# Designing a nanobody against the AbiEii toxin

The target is the nucleotidyl transferase AbiEii toxin, from a type IV toxin-antitoxin system of Actinomycetes.

Target sequence: MERPGELSELQVTVAHLFFGLPEADGFLVAGGAALVASEMIMRPTEDIDLFTSAPTASVSQASRAFISALREVGFEVVVVQDAPTFCRLVVSRAAHETMVDLAVDSPPQQQPTVTVLGPTLAPLELAGRKLLALFGRAEARDFADVFVLADQFGKAALIEEAQRQDPGFDLVVLAQMVGTLGRFDDDEVPLHPQRAAAAIRFFKDWAEELHEA

Starting nanobody, numbered sequentially along the chain: DVQLVESGGGLVQAGGSLRVSCAASGRTSDIDAMGWFRQAPGKEREFVAAIRWPNGATYYADSVKGRFTISRDSAKNTVYLQMNSLKPEDTAVYYCAADVRHLEGRNIGRFAFDYWGQGTQVTVSS

Here is the predicted structure of the unmutated complex.
């Protein structure tokens, strides 16, 4: 598979090294890197997110094997966080780096796909989880990604998927979080400038719709 | 890198109320959620309630809905559990837990609580 230009050579190399390990069995790529690798969004991403539904020991076994393998081939690895169900690494070589998260999460409900990074969560599940990111934290990149994904899937499909994945998903809370877009300057939201005004209008309209529902 | 300290446990009669609290310290800027679990003797630890830190969304086990209320004070990094209409079945050690992962699009009903307090005893007498 060809590498999307928004993924670095480092990110592809690091992902391939991970999925070459026996301990990587049962892990899937998710998050922004999965969206880019699935050609659903067109922005650079800083992270690789690797999720499994296996017990907490699987994250510990996978992270230990991964760190060892990375160091053996000359990568520098900083362990930022190491917990039973979560490990955050910064992996670098030369002037390039990427963050890699290994985490326990829910089993996939749709058949995974394969991207240039490896086994990857299905597109609709990725999109629904991005709406959950907006719902949960509402960072500038979440607005950019949800704007693009809503054009591809429609707002209703994203909401249905988010509701399916998170029993605490709440349209009143979503409306509040959508309403926080104004705290960012236009250049903080990673969209082409020609799309910024459309995105602002889209979220204003969506917040109004959510308040009326 | 996150420390959790519970307080407020004790003995209360059935039908009564009790509030427990949990203060977080250390790496608190990365807290995504805090919650409460409980463990009665001879039983597995079970989920009680959780609150997502950035947006305040709340989650409850069916057995406590309508009786327990979880809340937070973000300035103090403290989570509270107000327990009303207590029953003898609510007797347990109550544990505070924190999810410190900042994961994109995670399933909230599948919190990954890796940081735990030492627990506080709640005893409901009949």
């Amino acid at each position: 598979m060809e590498r999307p230009g928004e993924l670095s050579e480092l990110q592809v190399t690091v992902a391939h090294l991970f999925f070459g390990l026996p301990e990587a069995d049962g892990f899937l790529v998710a998050g922004g890197a999965a969206l880019v690798a699935s050609e659903m969004i067109m922005r650079p991403t800083e992270d690789i997110d690797l999720f499994t539904s296996a017990p907490t020991a699987s994250v510990s076994q996978a992270s230990r094997a991964f760190i060892s393998a990375l160091r053996e081939v000359g990568f520098e690895v900083v362990v930022v966080q190491d917990a039973p169900t979560f490990c955050r690494l910064v992996v670098s070589r030369a002037a390039h780096e990427t963050m890699v998260d290994l985490a326990v999460d829910s089993p996939p409900q749709q058949q995974p796909t394969v991207t240039v990074l490896g086994p990857t969560l299905a597109p609709l599940e990725l999109a629904g989880r991005k709406l959950l990111a907006l719902f949960g934290r509402a960072e500038a990149r979440d607005f950019a990604d949800v704007f693009v994904l809503a054009d591809q899937f429609g707002k209703a499909a994203l909401i249905e998927e988010a509701q399916r994945q998170d029993p605490g998903f709440d349209l009143v809370v979503l409306a509040q979080m959508v309403g926080t877009l104004g705290r960012f300057d236009d250049d903080e939201v990673p969209l082409h400038p020609q799309r910024a005004a459309a995105a602002i209008r889209f979220f204003k309209d969506w917040a109004e719709e959510l308040h009326e529902a | 890198d996150v420390q959790l300290v519970e307080s407020g446990g004790g003995l209360v009669q059935a039908g009564g109320s009790l509030r427990v609290s949990c203060a977080a310290s250390g790496r608190t800027s990365d807290i995504d959620a805090m919650g409460w679990f409980r463990q009665a003797p001879g039983k597995e630890r079970e989920f009680v309630a959780a609150i997502r830190w950035p947006n305040g969304a709340t989650y409850y086990a069916d057995s406590v809905k309508g009786r327990f209320t979880i809340s937070r004070d973000s300035a103090k990094n403290t989570v509270y559990l107000q327990m009303n209409s207590l029953k003898p079945e609510d007797t347990a050690v109550y544990y505070c837990a924190a999810d410190v992962r900042h994961l994109e699009g995670r399933n909230i009903g599948r919190f990954a609580f890796d940081y735990w307090g030492q627990g506080t005893q709640v005893t409901v007498s009949s």

All structures and binding effects here come from computation, not from measurement.

## CDR3 and its neighbouring loops

After p.His102Thr, the binder is predicted to bind as before. His102, in CDR3, only grazes target Arg88 and Arg137. The smaller threonine rests against Arg88 and hydrogen-bonds to it through its own backbone, to no evident benefit. The starting design remains the current lead.

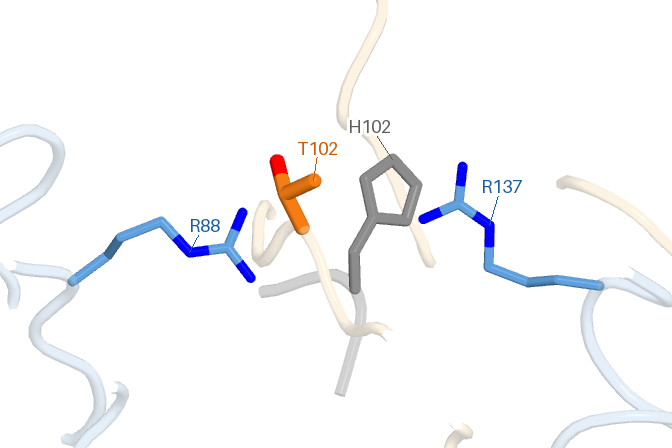
Close-up of p.His102Thr with target Arg88 and Arg137, showing the old side chain in gray, the new one in orange and target residues in blue. Throughout, dashed lines are the polar contacts of just the one model drawn; the text follows the consensus of the predictions, so the two can differ.

The p.Ala57Val/p.Leu103Gly/p.Ala112His mutant is predicted to engage the target more strongly than the current lead, and takes its place. In CDR2, Val57 keeps alanine's contact with target Phe135 and extends to Gly168 and Val173, a nonpolar patch suited to a branched hydrocarbon. In CDR3, Gly103 trades leucine's contact with target Phe86 for a backbone hydrogen bond to Arg137, while His112 settles against target Thr85 and Val104. The binder also repositions, bringing its His102 onto Phe86. No single replacement can be given the credit.

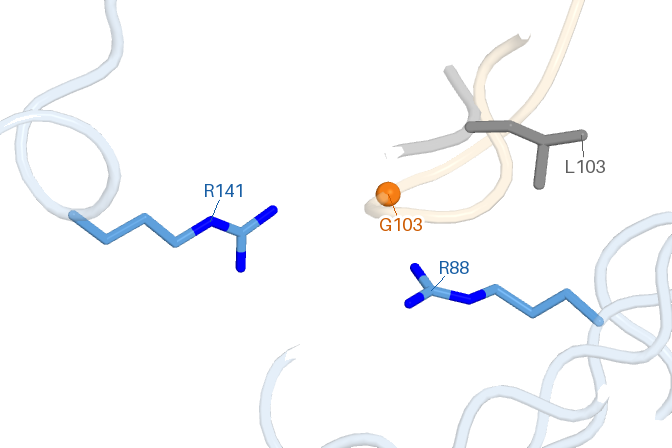
Close-up of p.Leu103Gly with target Arg88 and Arg141, the old binder superimposed on the new pose.

Next, p.Arg27Tyr/p.Arg101Tyr/p.Glu104Arg is expected to make a worse binder, and is dropped. Arg27, in CDR1, hydrogen-bonds to the backbone of target Val80, and Arg101, in CDR3, to target Thr85 and Val104. Neither tyrosine finds a lasting partner. Binder Glu104 forms salt bridges with target Lys130, Arg137 and Arg141. Arginine instead pairs with target Asp47 and Asp101, but puts positive charge near Arg88 and Arg141. Either the lost bonds or the charge reversal could be responsible.

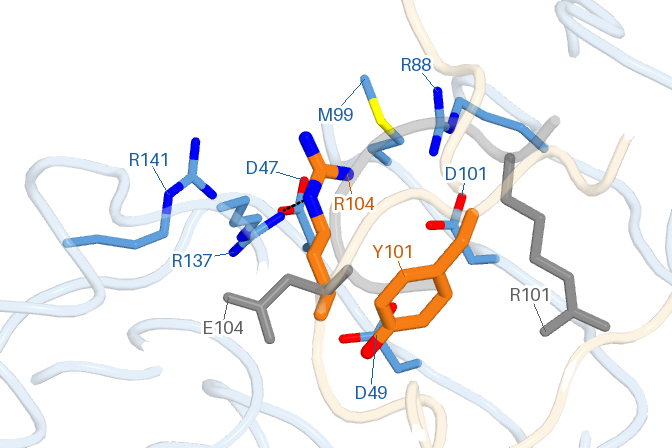
Close-up of p.Glu104Arg and p.Arg101Tyr with target Asp47, Asp49, Arg88, Asp101, Arg137 and Arg141 among the residues drawn.

It would seem that p.Gly105Arg leaves predicted affinity lower, so the current lead stands. Gly105, in CDR3, makes only faint contact, and arginine fills the space against target Phe51, Phe86 and Ala103. However, binder Arg101 loses its hold on target Phe86 and Val104 and ends up near the like-charged Arg137. Adding another positive side chain may unsettle the loop more than the new packing can repay.

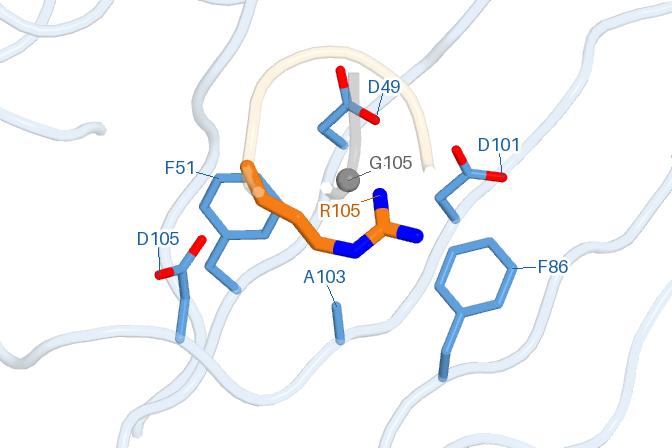
Close-up of p.Gly105Arg with target Asp49, Phe51, Phe86, Asp101, Ala103 and Asp105.

## CDR2 and the patch around target Phe135

The predicted affinity conferred by p.Asn55Trp/p.Val57Asn/p.Gly105Val falls far below that of the current lead, and the mutant is discarded. Binder Asn55 normally hydrogen-bonds to the backbone of target Phe135 and lies against Val173 and Met177. Tryptophan is much bulkier, Asn57 brings a polar group to the nonpolar patch, and Val105 restricts a flexible backbone. No reliable binding arrangement emerges, so these are only candidate explanations.

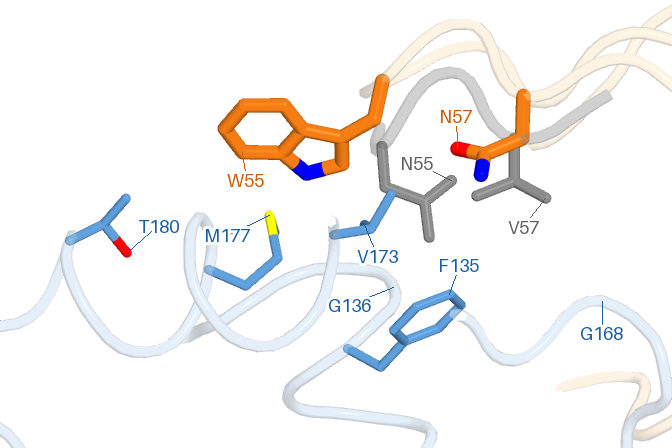
Close-up of p.Asn55Trp and p.Val57Asn with target Phe135, Gly136, Gly168, Val173, Met177 and Thr180.

After p.Val57Leu, the binder is expected to bind much as before. Leucine still touches target Phe135 but loses Gly168 and Val173, while binder Ile108 picks up target Gln165. The position seems to tolerate either aliphatic shape, and valine stays.

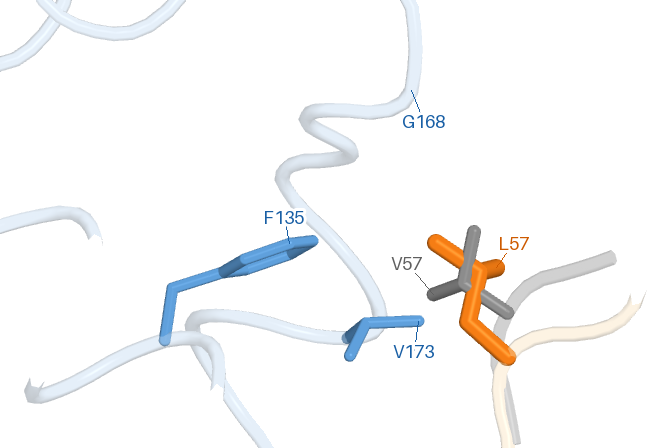
Close-up of p.Val57Leu with target Phe135, Gly168 and Val173.

The p.Asn55Phe mutant is expected to engage the target far less strongly than the current lead, and is rejected. Again the complex cannot be modelled reliably, this time from a single replacement. Phenylalanine might seem suited to target Val173 and Met177, but it cannot reproduce asparagine's hydrogen bond to the Phe135 backbone. Taken with the tryptophan mutant, this suggests a site that needs a compact polar side chain.

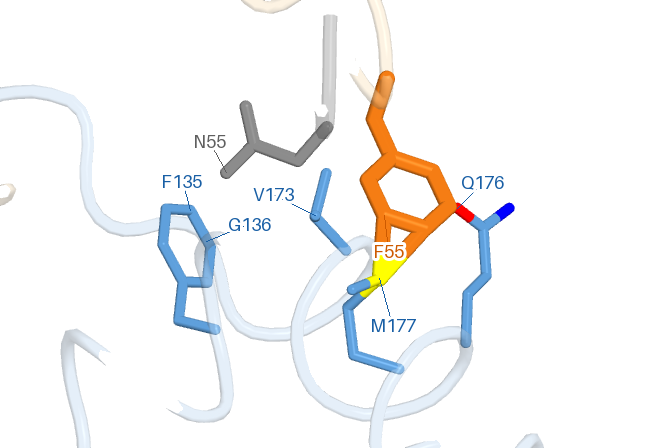
Close-up of p.Asn55Phe with target Phe135, Gly136, Val173, Gln176 and Met177.

## Around target Gln81, Phe86 and Arg137

The pair p.Pro54Tyr/p.Asp114Glu is predicted to be a roughly neutral change, and is not kept. In CDR2, Tyr54 retains proline's contact with target Arg137 and swaps Gly136 for Met177. In CDR3, Asp114 hydrogen-bonds to target Thr85 and nestles against Ala83 and Pro84, whereas the longer glutamate rests only on Phe86. The binder shifts, and its Glu104 gains a hydrogen bond to target Thr45. Gains and losses may cancel.

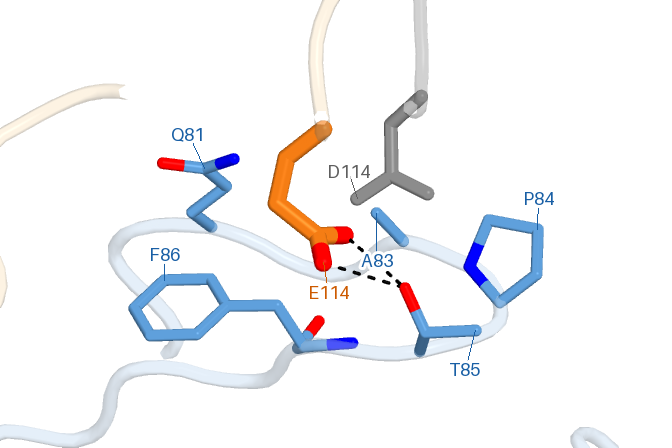
Close-up of p.Asp114Glu with target Gln81, Ala83, Pro84, Thr85 and Phe86.

It would seem that p.His102Thr/p.Gly105Tyr leaves computed affinity higher, and this mutant becomes the current lead. Thr102 gives up histidine's contacts with target Phe86 and Arg88 but adds a side-chain hydrogen bond to Gln81. Tyr105 lies against target Phe51 and Phe86 and hydrogen-bonds to target Asp105. Unlike arginine, it fills this aromatic site without adding charge. Tyrosine is the likelier contributor, since Thr102 alone appeared neutral, but that comparison used a different background.

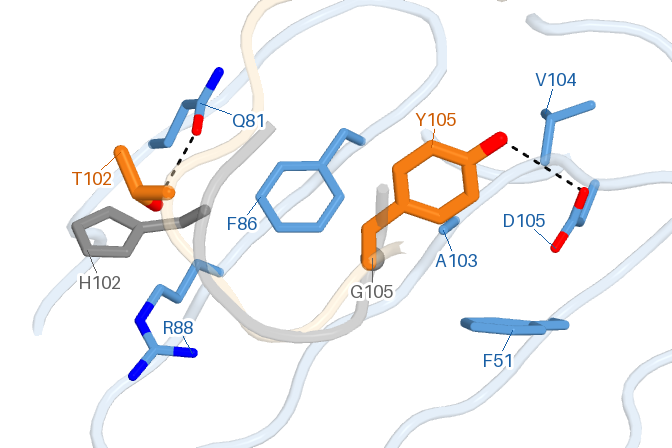
Close-up of p.Gly105Tyr and p.His102Thr with target Phe51, Gln81, Phe86, Arg88, Ala103, Val104 and Asp105.

The modelled affinity conferred by p.Thr102Leu roughly equals that of the current lead, so threonine stays. Leucine keeps the backbone hydrogen bond to target Gln81 and substitutes packing for the side-chain bond. This position appears fairly indifferent to side-chain chemistry.

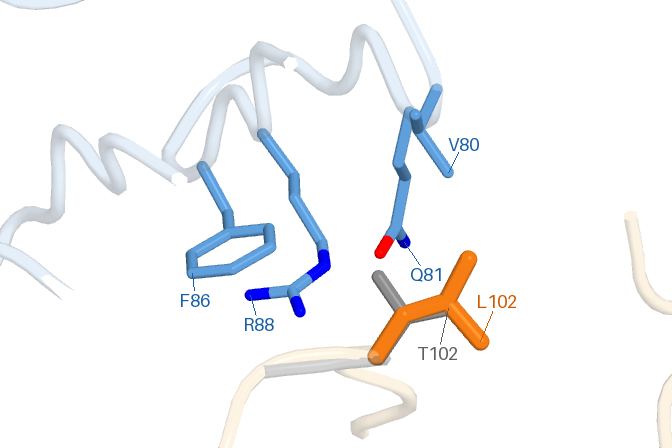
Close-up of p.Thr102Leu with target Val80, Gln81, Phe86 and Arg88.

After p.Pro54Ile, the binder is predicted to bind more tightly, and the replacement joins the current lead. Proline touches target Gly136 and Arg137, and isoleucine only Arg137, so the contacts do not explain the gain. Isoleucine may fit the hydrocarbon stem of that arginine more snugly.

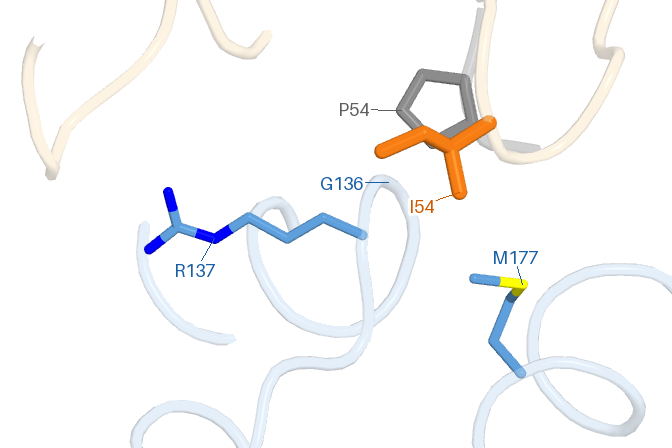
Close-up of p.Pro54Ile with target Gly136, Arg137 and Met177.

## The base of CDR3

The p.Val100Ile mutant is predicted to engage the target about as strongly as the current lead, and is set aside. Both residues hydrogen-bond to target Gln81 through the binder's backbone, so an extra side-chain carbon has little to add.

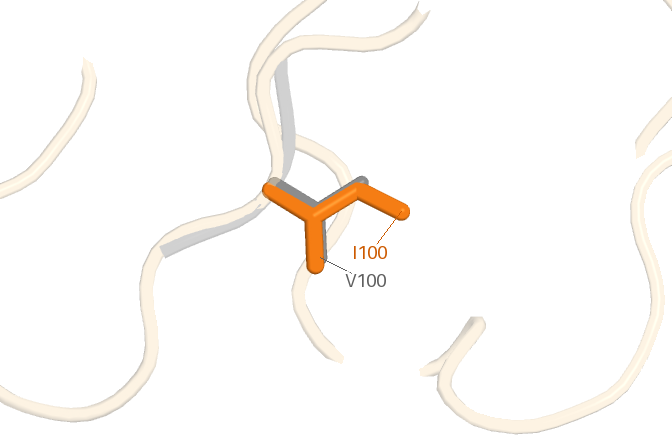
Close-up of p.Val100Ile, with no target residue near enough to be drawn.

Next door, p.Asp99Leu is expected to make a better binder, and this mutant takes over as the current lead. Neither residue keeps steady contact with the target, yet the binder moves. Its Asp30 gains a salt bridge with target Arg88, its Arg27 settles on Gln81, and its Tyr59 on Asp166. Meanwhile, hydrogen bonds from binder Arg27, Val100 and Arg101 are lost. The effect looks indirect: replacing a charge with a hydrophobic group may alter how CDR3 sits.

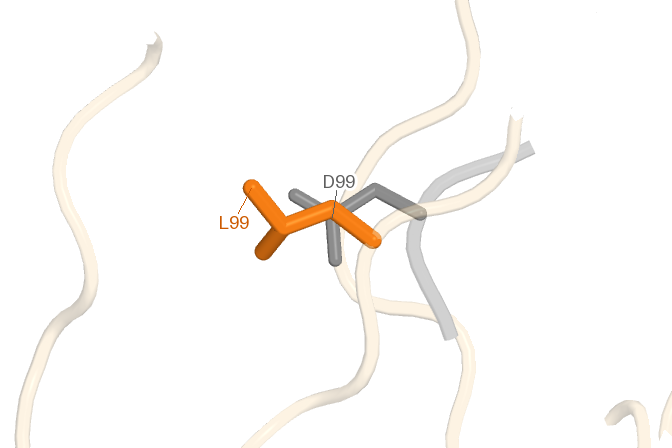
Close-up of p.Asp99Leu, with no target residue near enough to be drawn.

Repeated on this new background, p.Val100Ile would seem to leave modelled affinity where it was. Position 100 now lies against target Phe86, which valine and isoleucine both reach, although binder Tyr115 loses its hydrogen bond to Gln81 in the mutant. Valine is retained.

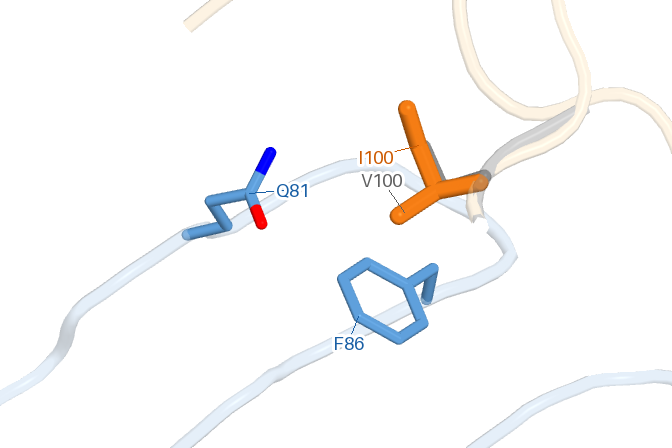
Close-up of p.Val100Ile with target Gln81 and Phe86.

## CDR2 at target Asp166

The predicted affinity conferred by p.Tyr59Ser trails that of the current lead by a wide margin, and tyrosine stays. Tyr59 hydrogen-bonds to target Asp166 and lies against Asp166 and Gly168. Serine also has a hydroxyl but makes no lasting contact, and binder Val57 loses Gly168 too. The ring probably provides both the reach and the packing surface.

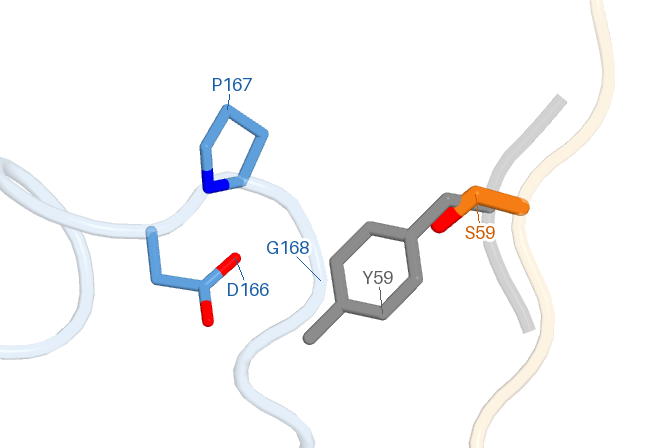
Close-up of p.Tyr59Ser with target Asp166, Pro167 and Gly168.

## The complex as a whole

The best design carries p.Pro54Ile/p.Ala57Val/p.Asp99Leu/p.His102Thr/p.Leu103Gly/p.Gly105Tyr/p.Ala112His. It is predicted to bind far better than the starting nanobody, with a confidently modelled interface.

Final sequence: DVQLVESGGGLVQAGGSLRVSCAASGRTSDIDAMGWFRQAPGKEREFVAAIRWINGVTYYADSVKGRFTISRDSAKNTVYLQMNSLKPEDTAVYYCAALVRTGEYRNIGRFHFDYWGQGTQVTVSS

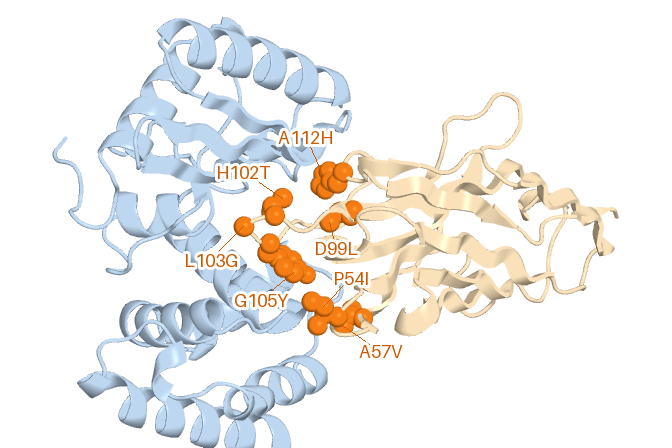
The final complex, with the target in pale blue, the binder in pale orange and side chains that differ from the start as orange spheres.

## What this target wants from a binder

The predictions favor a CDR2 anchored by binder Asn55, bonded to the backbone of target Phe135, and Tyr59, reaching target Asp166 alongside a salt bridge from binder Arg52. They favor a modest aliphatic side chain at binder position 57, against target Phe135, and isoleucine at 54, against Arg137.

In CDR3, they favor leucine over aspartate at 99 and, though never tested singly, Gly103, Tyr105 and His112. In the final model, the Gly103 backbone bonds to target Asp49 and Arg137, and His112 lies along target residues 104 to 106. Binder Tyr105 has moved to target Leu132 and Ala133 and hydrogen-bonds to Asp166, a reminder that a residue's partners can change with the pose. Binder positions 100 and 102, both against target Phe86, tolerate the alternatives tried.

The clearest predicted penalties come from a large aromatic at binder position 55 and a short side chain at 59. The predictions also discourage arginine at 105, and replacing Arg27 and Arg101 with tyrosine while reversing the charge of Glu104.